# Fitting a nanobody to an acidic site on Immunity protein 10

A surface that mixes carboxylates with nonpolar patches poses a chemical problem. Covering the nonpolar groups releases water favorably, but it can also strip water from the charges beside them. This nanobody faces such a site on Immunity protein 10 from Actinomycetes.

Target sequence: MTIKFTAQVVGVEELPDEETLLAGVAEHEDGSGLSLTFMCGLYEPDEQDTALGMDSYCLVTPDQGTAYGGVSEATLQDGVLRVVVAEHDLEALKLDETDIEAGLAVDNESVEQLRRGLRRILAYGRLDARPAIIRL

Starting nanobody: EVQLVESGGGLVQAGGSLRLSCAASGFLFALNVMGWYRQAPGKQRVVVASIEPLGGADYANSVKGRFTISRDNAKNTVYLQMNSLKPEDTAVYYCARIVTLGGRERISWGQGTQVTVSS

The two are predicted to dock like this:
């Protein structure tokens, strides 16, 4: 089964004071519904990050769902963002299914900004966290 | 540029109520965790409440049942409804955007609004 939603919110935000790059999609402007937020540091992971298993990008979902790494596929084609997560991360991400598809109901410039942001985020940190399938 | 502007503070008698507001701009409000912190004179700034993009809220034990955090993502605004106020609630209250990554919290602050609760 696949989790499917239409994202009315799409954005990429470089937060220099927080040393974080964030890219996200959300179903509704009011924050209700589904969302996917990807984050990475604007710094190189250190020994503490590695020891904690936090030396990768982070995926955040509703209700405090959080996992570091674990995205196996990220595809953005024809205005649809497809993300596949590891089955063992489902509980931490508060998700019922590994496969997620977000139709992007935004202009093409926002889609291209998302594409560039995800390329940067998903390449952050340890190499074995990079998705096996990237079509961005 | 991130901007967080608090309002709604003031002087109130114990047992009274106040509603704080925080107008946010310069970031994707709907995707960010927001919160309220407070700093009493001579004390460290501490969390009061936080609220996730979808409305899941968390509270300091000292304010549970009395304070309610909420958000209106269409207006880029976060609120703190404070009921049954006590003199111990006297502090400067700060709106915050909270980003947690790699076990580190990074917080952007507003300028604060004074709440004074008299006996």
């Amino acid at each position: 089964m696949t989790i499917k939603f239409t994202a009315q919110v799409v954005g990429v935000e470089e937060l220099p004071d927080e040393e974080t790059l964030l890219a996200g999609v959300a179903e509704h402007e009011d924050g209700s519904g589904l969302s996917l937020t990807f984050m990475c540091g604007l710094y190189e992971p250190d020994e503490q990050d590695t020891a904690l298993g936090m030396d990768s990008y982070c995926l955040v979902t509703p209700d405090q769902g959080t996992a570091y790494g674990g995205v196996s596929e990220a595809t953005l084609q024809d205005g649809v963002l497809r993300v596949v997560v590891a089955e063992h991360d489902l509980e931490a991400l508060k998700l019922d299914e590994t496969d997620i598809e977000a139709g992007l109901a935004v202009d093409n410039e926002s889609v291209e900004q998302l594409r560039r942001g995800l390329r940067r985020i998903l390449a952050y940190g340890r190499l074995d966290a990079r998705p096996a399938i990237i079509r961005l | 540029e991130v901007q967080l502007v608090e309002s709604g503070g003031g002087l109130v008698q114990a047992g009274g109520s106040l509603r704080l507001s925080c107008a946010a701009s310069g970031f994707l409000f709907a995707l960010n965790v927001m919160g309220w912190y407070r700093q009493a004179p001579g004390k460290q700034r501490v969390v009061v409440a936080s609220i996730e993009p979808l409305g899941g809220a968390d509270y300091a034990n000292s304010v549970k049942g009395r304070f309610t955090i909420s958000r209106d993502n269409a207006k880029n605004t976060v609120y703190l409804q404070m009921n049954s106020l006590k003199p111990e609630d006297t502090a400067v209250y700060y709106c915050a955007r909270i980003v947690t990554l790699g076990g580190r919290e990074r917080i952007s602050w507003g300028q604060g609004t004074q709440v004074t609760v008299s006996s």

Residues are numbered sequentially along each chain, without an antibody numbering scheme. All the gains, losses and neutral effects described here are computational estimates, as are the structures. Each variant is made from and compared with the parent sequence, meaning the best design so far. The swaps lie in the binder's recognition loops: CDR1, CDR2 and CDR3.

## N32H and E52L

What happens when N32H in CDR1 joins E52L in CDR2? Predicted affinity rises sharply. N32 only grazes target E13 and L22, whereas the longer histidine hydrogen-bonds to E13. L52 gives up glutamate's hydrogen bond to the target's Q64 backbone and rests against D63 and Q64. The histidine's new bond plausibly helps, though the pairing prevents crediting either swap. Both enter the parent sequence.

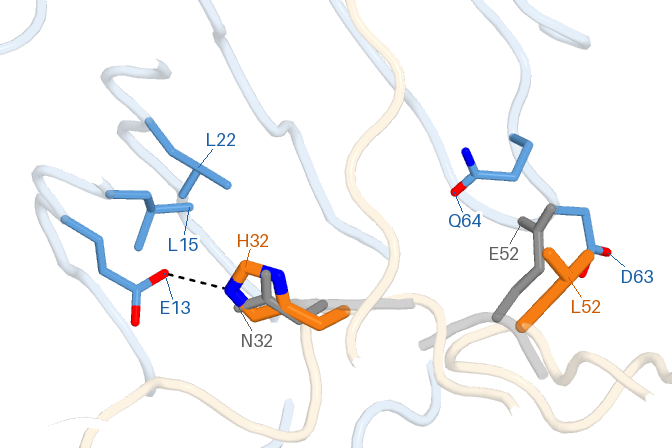
N32H and E52L are shown near target E13, L22, D63 and Q64, with old side chains gray, new ones orange and target residues blue. These views use one predicted model apiece and draw its polar contacts as dashes; a bond that most other predictions lack is treated as absent in the text.

## L54G and R106L

How does the binder fare with L54G in CDR2 and R106L in CDR3? It is a poorer predicted binder. Glycine gives up leucine's packing against target S32 and P62, although the loop gains backbone hydrogen bonds to target G31 and G33. L106 still touches target E18 but cannot keep arginine's salt bridge to E19. The new bonds apparently do not repay these losses.

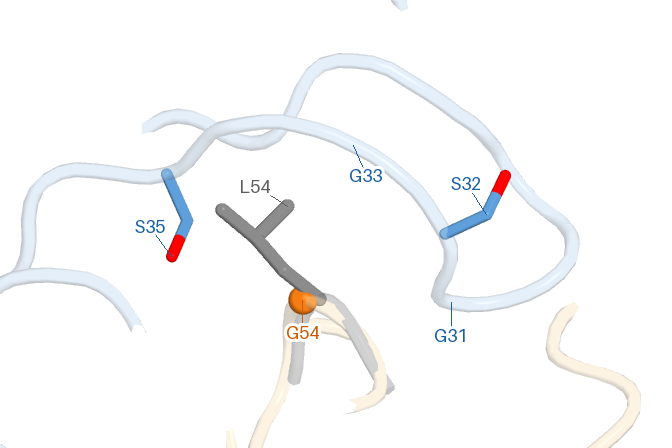
L54G appears beside target G31, S32 and G33, with the old binder laid onto the new pose.

## A30R and R104N

What follows from combining A30R in CDR1 with R104N in CDR3? The result is a large predicted loss. In the parent sequence, A30 skims target E29 and G31, while R104 forms salt bridges with target D46 and D49. The variant cannot be placed reliably, so crowding at position 30 and the missing charge at 104 are only possible explanations.

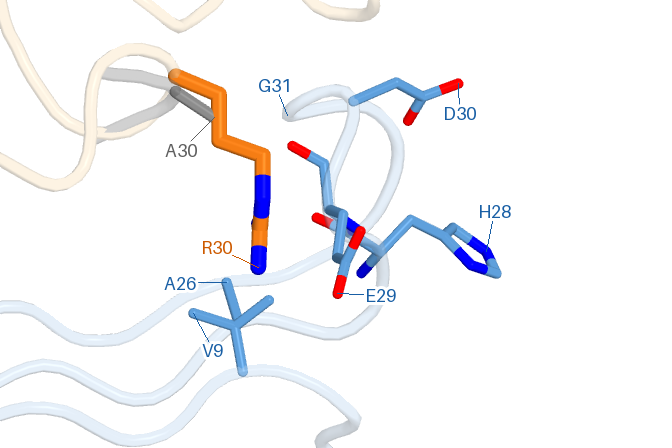
A30R is laid onto the parent's pose near target V9, E29, D30 and G31.

## H32R and R104Y

Where do H32R and R104Y leave the design? Predicted affinity is far lower, and the binding geometry is uncertain. The swaps replace both the histidine bonded to target E13 and the arginine paired with target D46 and D49. Arginine could in principle pair with E13, but its reach and shape may suit that spot less well.

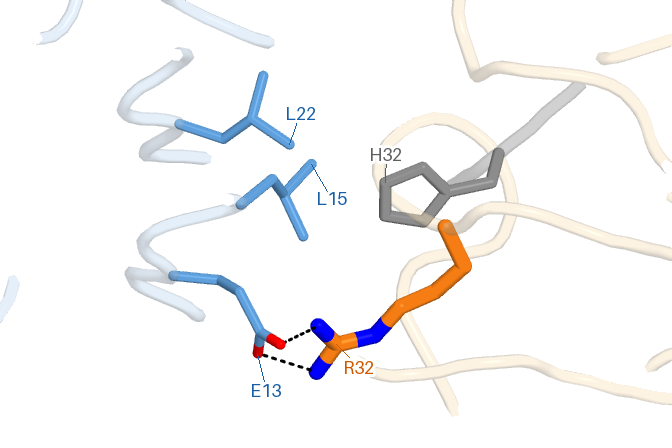
H32R is shown with target E13, L15 and L22.

## L28H and V99Y

What do the rings introduced by L28H in CDR1 and V99Y in CDR3 do? Predicted affinity falls steeply. The parent's L28 lies against target G11 and E13, with a backbone hydrogen bond to E13, and V99 rests on target E18 and T20. More polar, rigid rings may fit these places badly, but no dependable structure shows how.

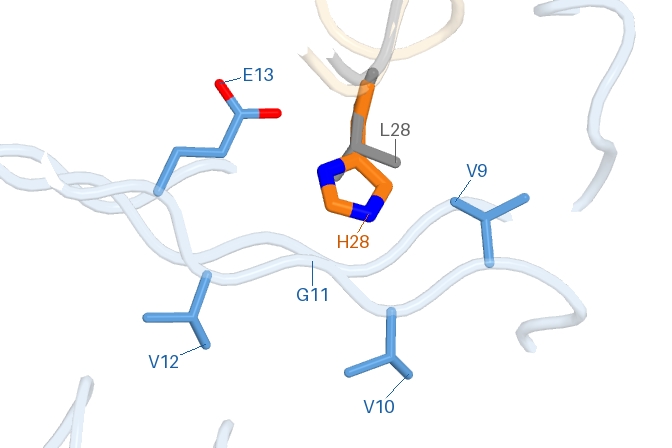
L28H appears beside the target stretch from V9 to E13.

## H32F and L54F

How does phenylalanine serve in H32F and L54F? This variant is inferior by the score. F32 packs against target E13, L15 and L22 but cannot hydrogen-bond to E13. F54 extends leucine's contact with target S32 and P62 across the stretch from G31 to S35, adding a backbone bond to G31. Broader packing may fail to compensate for covering a carboxylate while removing its partner.

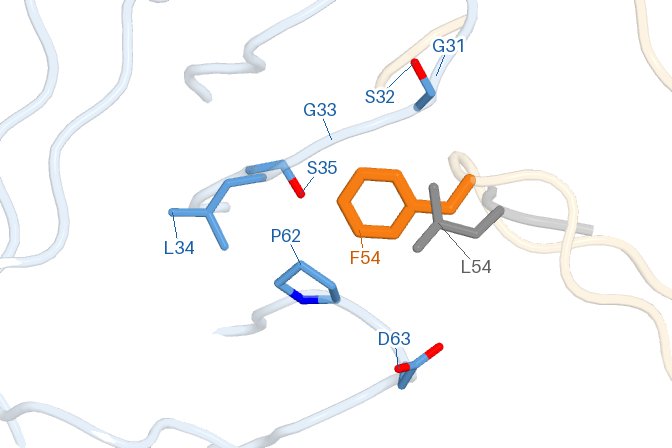
L54F is shown with target G31 through S35, P62 and D63.

## G103S and R104K

What comes of the neighboring CDR3 swaps G103S and R104K? Predicted affinity is essentially unchanged. Where glycine made little contact, serine hydrogen-bonds to target Q48 and D49. Lysine loses arginine's salt bridges to target D46 and D49, and binder L101 leaves target Y68. The new polar contacts may offset the lost ones, and the parent sequence stays as it is.

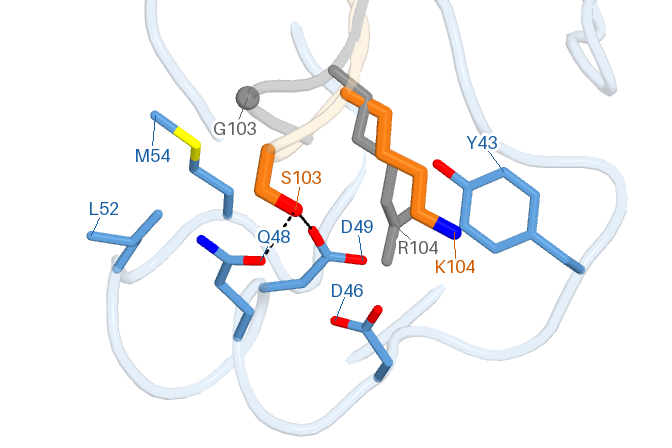
G103S and R104K appear near target Y43, D46, Q48 and D49.

## L101F and G102P

How does CDR3 respond to L101F with G102P? Predicted affinity falls. L101 occupies a largely nonpolar patch formed by target T20, M39, C40, Y43 and Y68. Phenylalanine keeps most of it and reaches G41 and C58. Proline, which has no backbone NH, touches target M54 but loses glycine's hydrogen bond to Y68. Binder G103 bonds there instead, while R104 loses target D46, suggesting a costly adjustment of the loop.

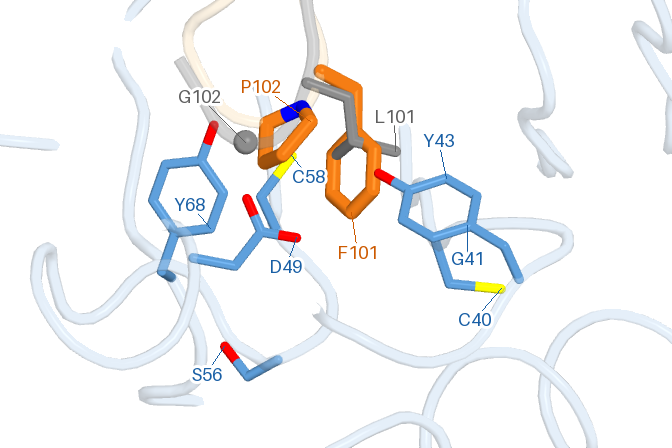
L101F and G102P are shown with target C40, G41, Y43, C58 and Y68.

## F27Y and L101D

What is the effect of F27Y in CDR1 together with L101D? The variant is a much poorer predicted binder, with no trustworthy placement. F27 has only a glancing contact with target E13, whereas L101 nestles against target M39, C40 and Y68. Burying a carboxylate in that patch seems the likelier problem, though neither swap is tested alone.

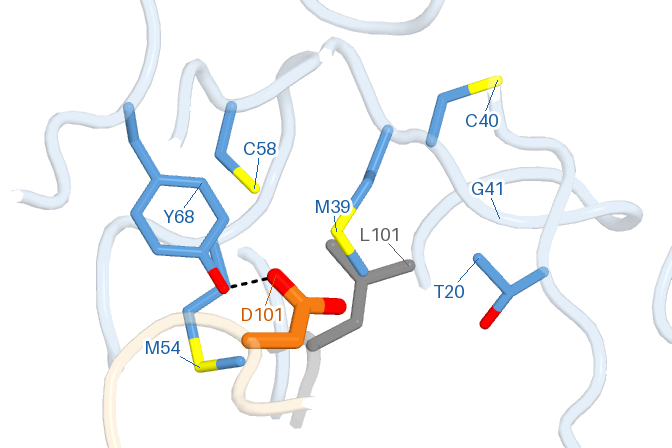
L101D appears with target T20, M39, C40 and Y68.

## L28H and R97V

Does predicted affinity change when L28H accompanies the CDR3 swap R97V? It falls a long way, and the complex is not confidently modelled. The parent's R97 lies on target L15 and forms a salt bridge with E18, a pairing unavailable to valine. L28H again replaces the leucine against target G11 and E13, so either swap could be responsible.

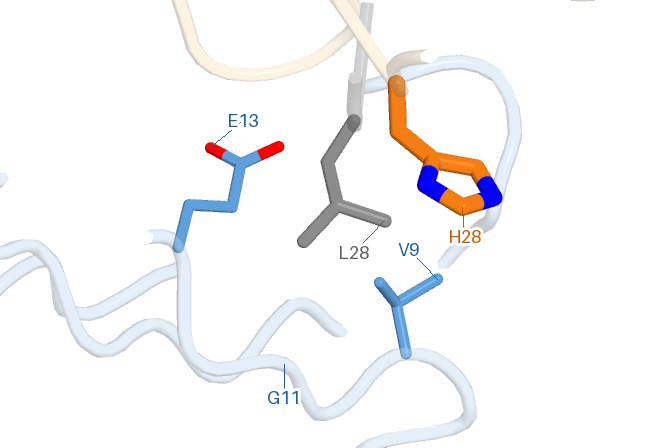
L28H is laid onto the parent's pose beside target V9, G11 and E13.

## G102Y and R106K

How do G102Y and R106K compare with the parent sequence? They are about level by the score, and neither is kept. Y102 preserves the backbone bond to target Y68, packs against M54 and Y68, and hydrogen-bonds to the D55 and S56 backbones. K106 trades the salt bridge with target E19 for a bond to the E18 backbone, while binder L101 loses some packing. These changes appear to cancel.

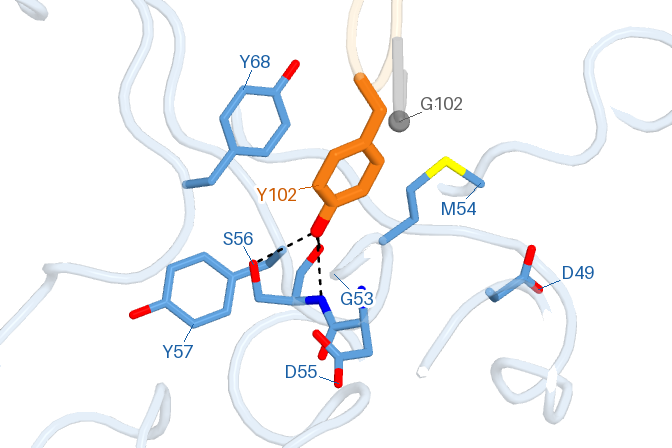
G102Y is shown with target M54, D55, S56 and Y68.

## P53Y and R104Y

What do the tyrosines of P53Y in CDR2 and R104Y bring? They bring a predicted loss. Y53, like the proline before it, only brushes the target. Y104 touches and hydrogen-bonds to target D46, but the salt bridges to D46 and D49 disappear, and binder L101 loses target Y43 and Y68. A neutral ring probably serves this acidic spot less well than arginine.

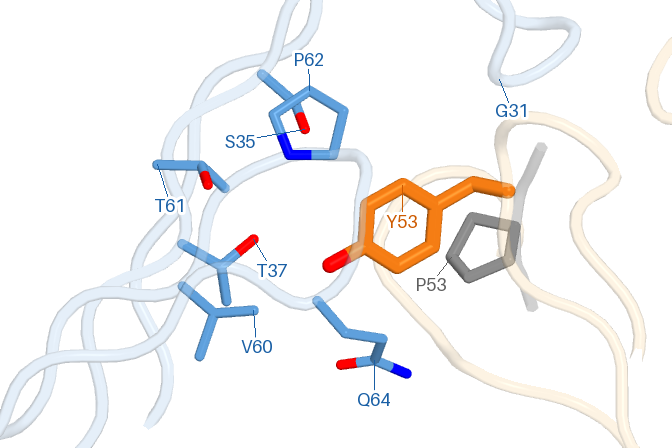
P53Y appears near target G31, S35, T37 and P62.

## L101I and S108N

What happens with the chemically modest CDR3 swaps L101I and S108N? Predicted affinity is much lower. Isoleucine branches nearer the backbone than leucine, which could spoil the fit against target M39, C40 and Y68. Asparagine might not reproduce serine's hydrogen bond to target E18. Without a reliable pose, the size of the loss remains unexplained.

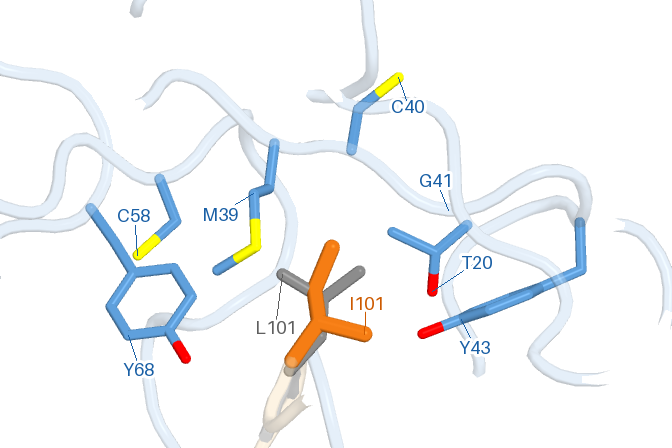
L101I is shown with target T20, M39, C40 and Y68.

## P53Y and L101D

How does P53Y fare alongside L101D? The variant is far inferior by the score, and its contacts cannot be assigned. P53 hardly meets the target, and P53Y was compatible with a defined pose when paired with R104Y. Suspicion therefore falls again on aspartate in the target's nonpolar patch around M39 and C40.

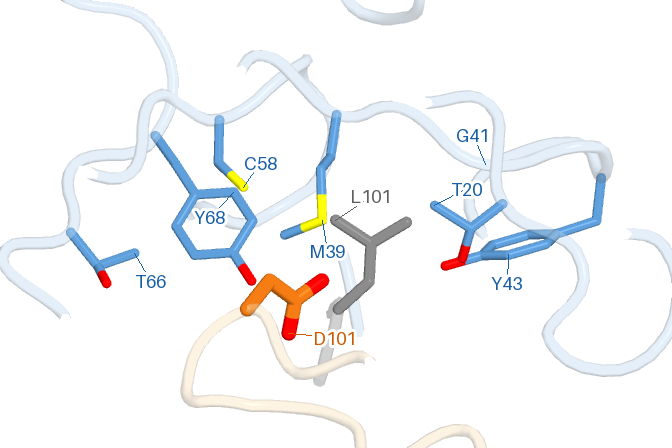
L101D is laid onto the parent's pose near target T20, M39, C58 and Y68.

## R97V and G102V

What do the valines of R97V and G102V do to the design? Predicted affinity drops heavily, and no convincing binding arrangement emerges. R97V again removes a charged partner of target E18. Valine may also strain the backbone that bonds to target Y68, although the tolerated tyrosine at 102 argues against bulk alone as the cause.

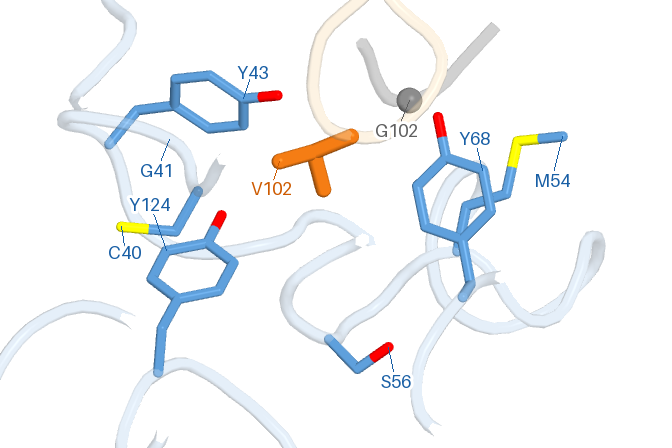
G102V is laid onto the parent's pose near target Y43, M54 and Y68.

## L54R and I107A

Where does L54R lead when paired with I107A in CDR3? Predicted affinity is higher. R54 loses leucine's contact with target S32 but keeps P62, adding a hydrogen bond to the G33 backbone and a salt bridge to D63. Binder position 107 scarcely reaches target E18 before or after. Arginine's combination of nonpolar stem and charged tip is thus the likelier contributor, and both swaps join the parent sequence.

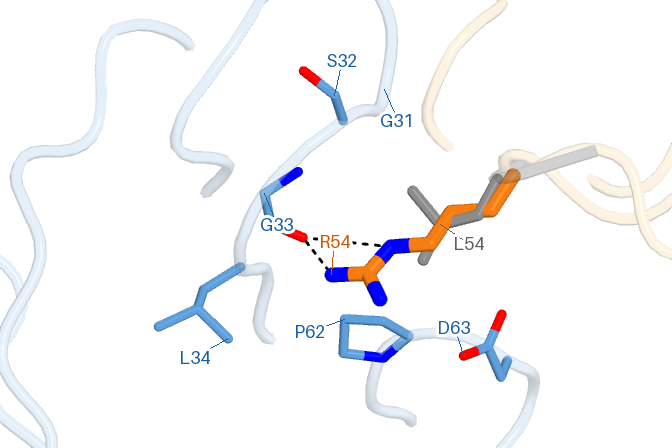
L54R is shown with target S32, G33, P62 and D63.

## A30V and L52E

What results from A30V together with L52E, which restores the starting glutamate? The pair gives a predicted gain, and both swaps are kept. Valine packs against target V9, D30 and G31, where alanine made little contact, and binder H32 now touches target L15. E52 stays against target Q64 but brings a like charge near D63. The added packing may outweigh that repulsion.

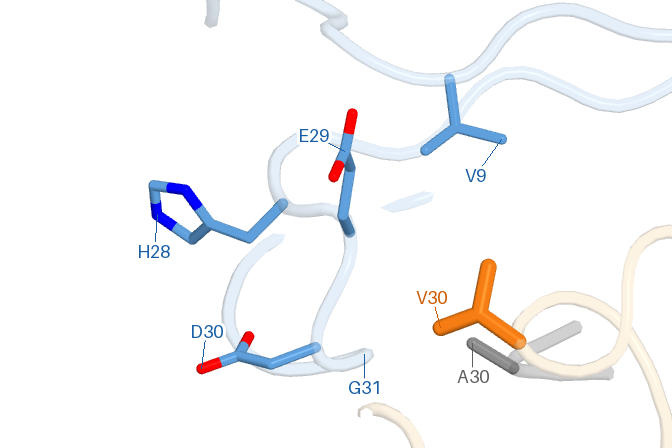
A30V appears near target V9, D30 and G31.

## The resulting design

This last variant is the best overall and a far better predicted binder than the start. It carries A30V, N32H, L54R and I107A.

Final sequence: EVQLVESGGGLVQAGGSLRLSCAASGFLFVLHVMGWYRQAPGKQRVVVASIEPRGGADYANSVKGRFTISRDNAKNTVYLQMNSLKPEDTAVYYCARIVTLGGRERASWGQGTQVTVSS

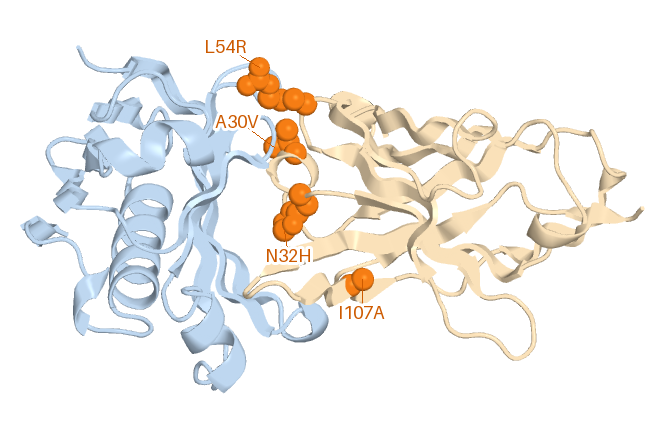
The whole final complex shows the target in pale blue and the binder in pale orange, with side chains that differ from the start as orange spheres.

## What this target wants from a binder

The predictions favor well-placed partners for the target's acids. Binder H32 hydrogen-bonds to target E13, binder R97 and S108 engage target E18, binder R106 pairs with target E19, and binder R104 with target D46 and D49. Arginine also suits position 54, where the final model shows packing on target P62 and a bond to the G33 backbone.

Between these polar contacts, the predictions favor aliphatic side chains on the binder: L28 against target G11 and E13, V30 against V9, V99 against T20, and L101 in the patch around M39, C40 and Y68. At position 102, both glycine and tyrosine preserve the backbone bond to target Y68, while the preference at 52 remains unsettled.

Because the swaps come in pairs, each single-position lesson is an inference. The most consistent warnings are against replacing L101, especially with an acid, against histidine at 28 or valine at 97, and against removing the positive charge at 104.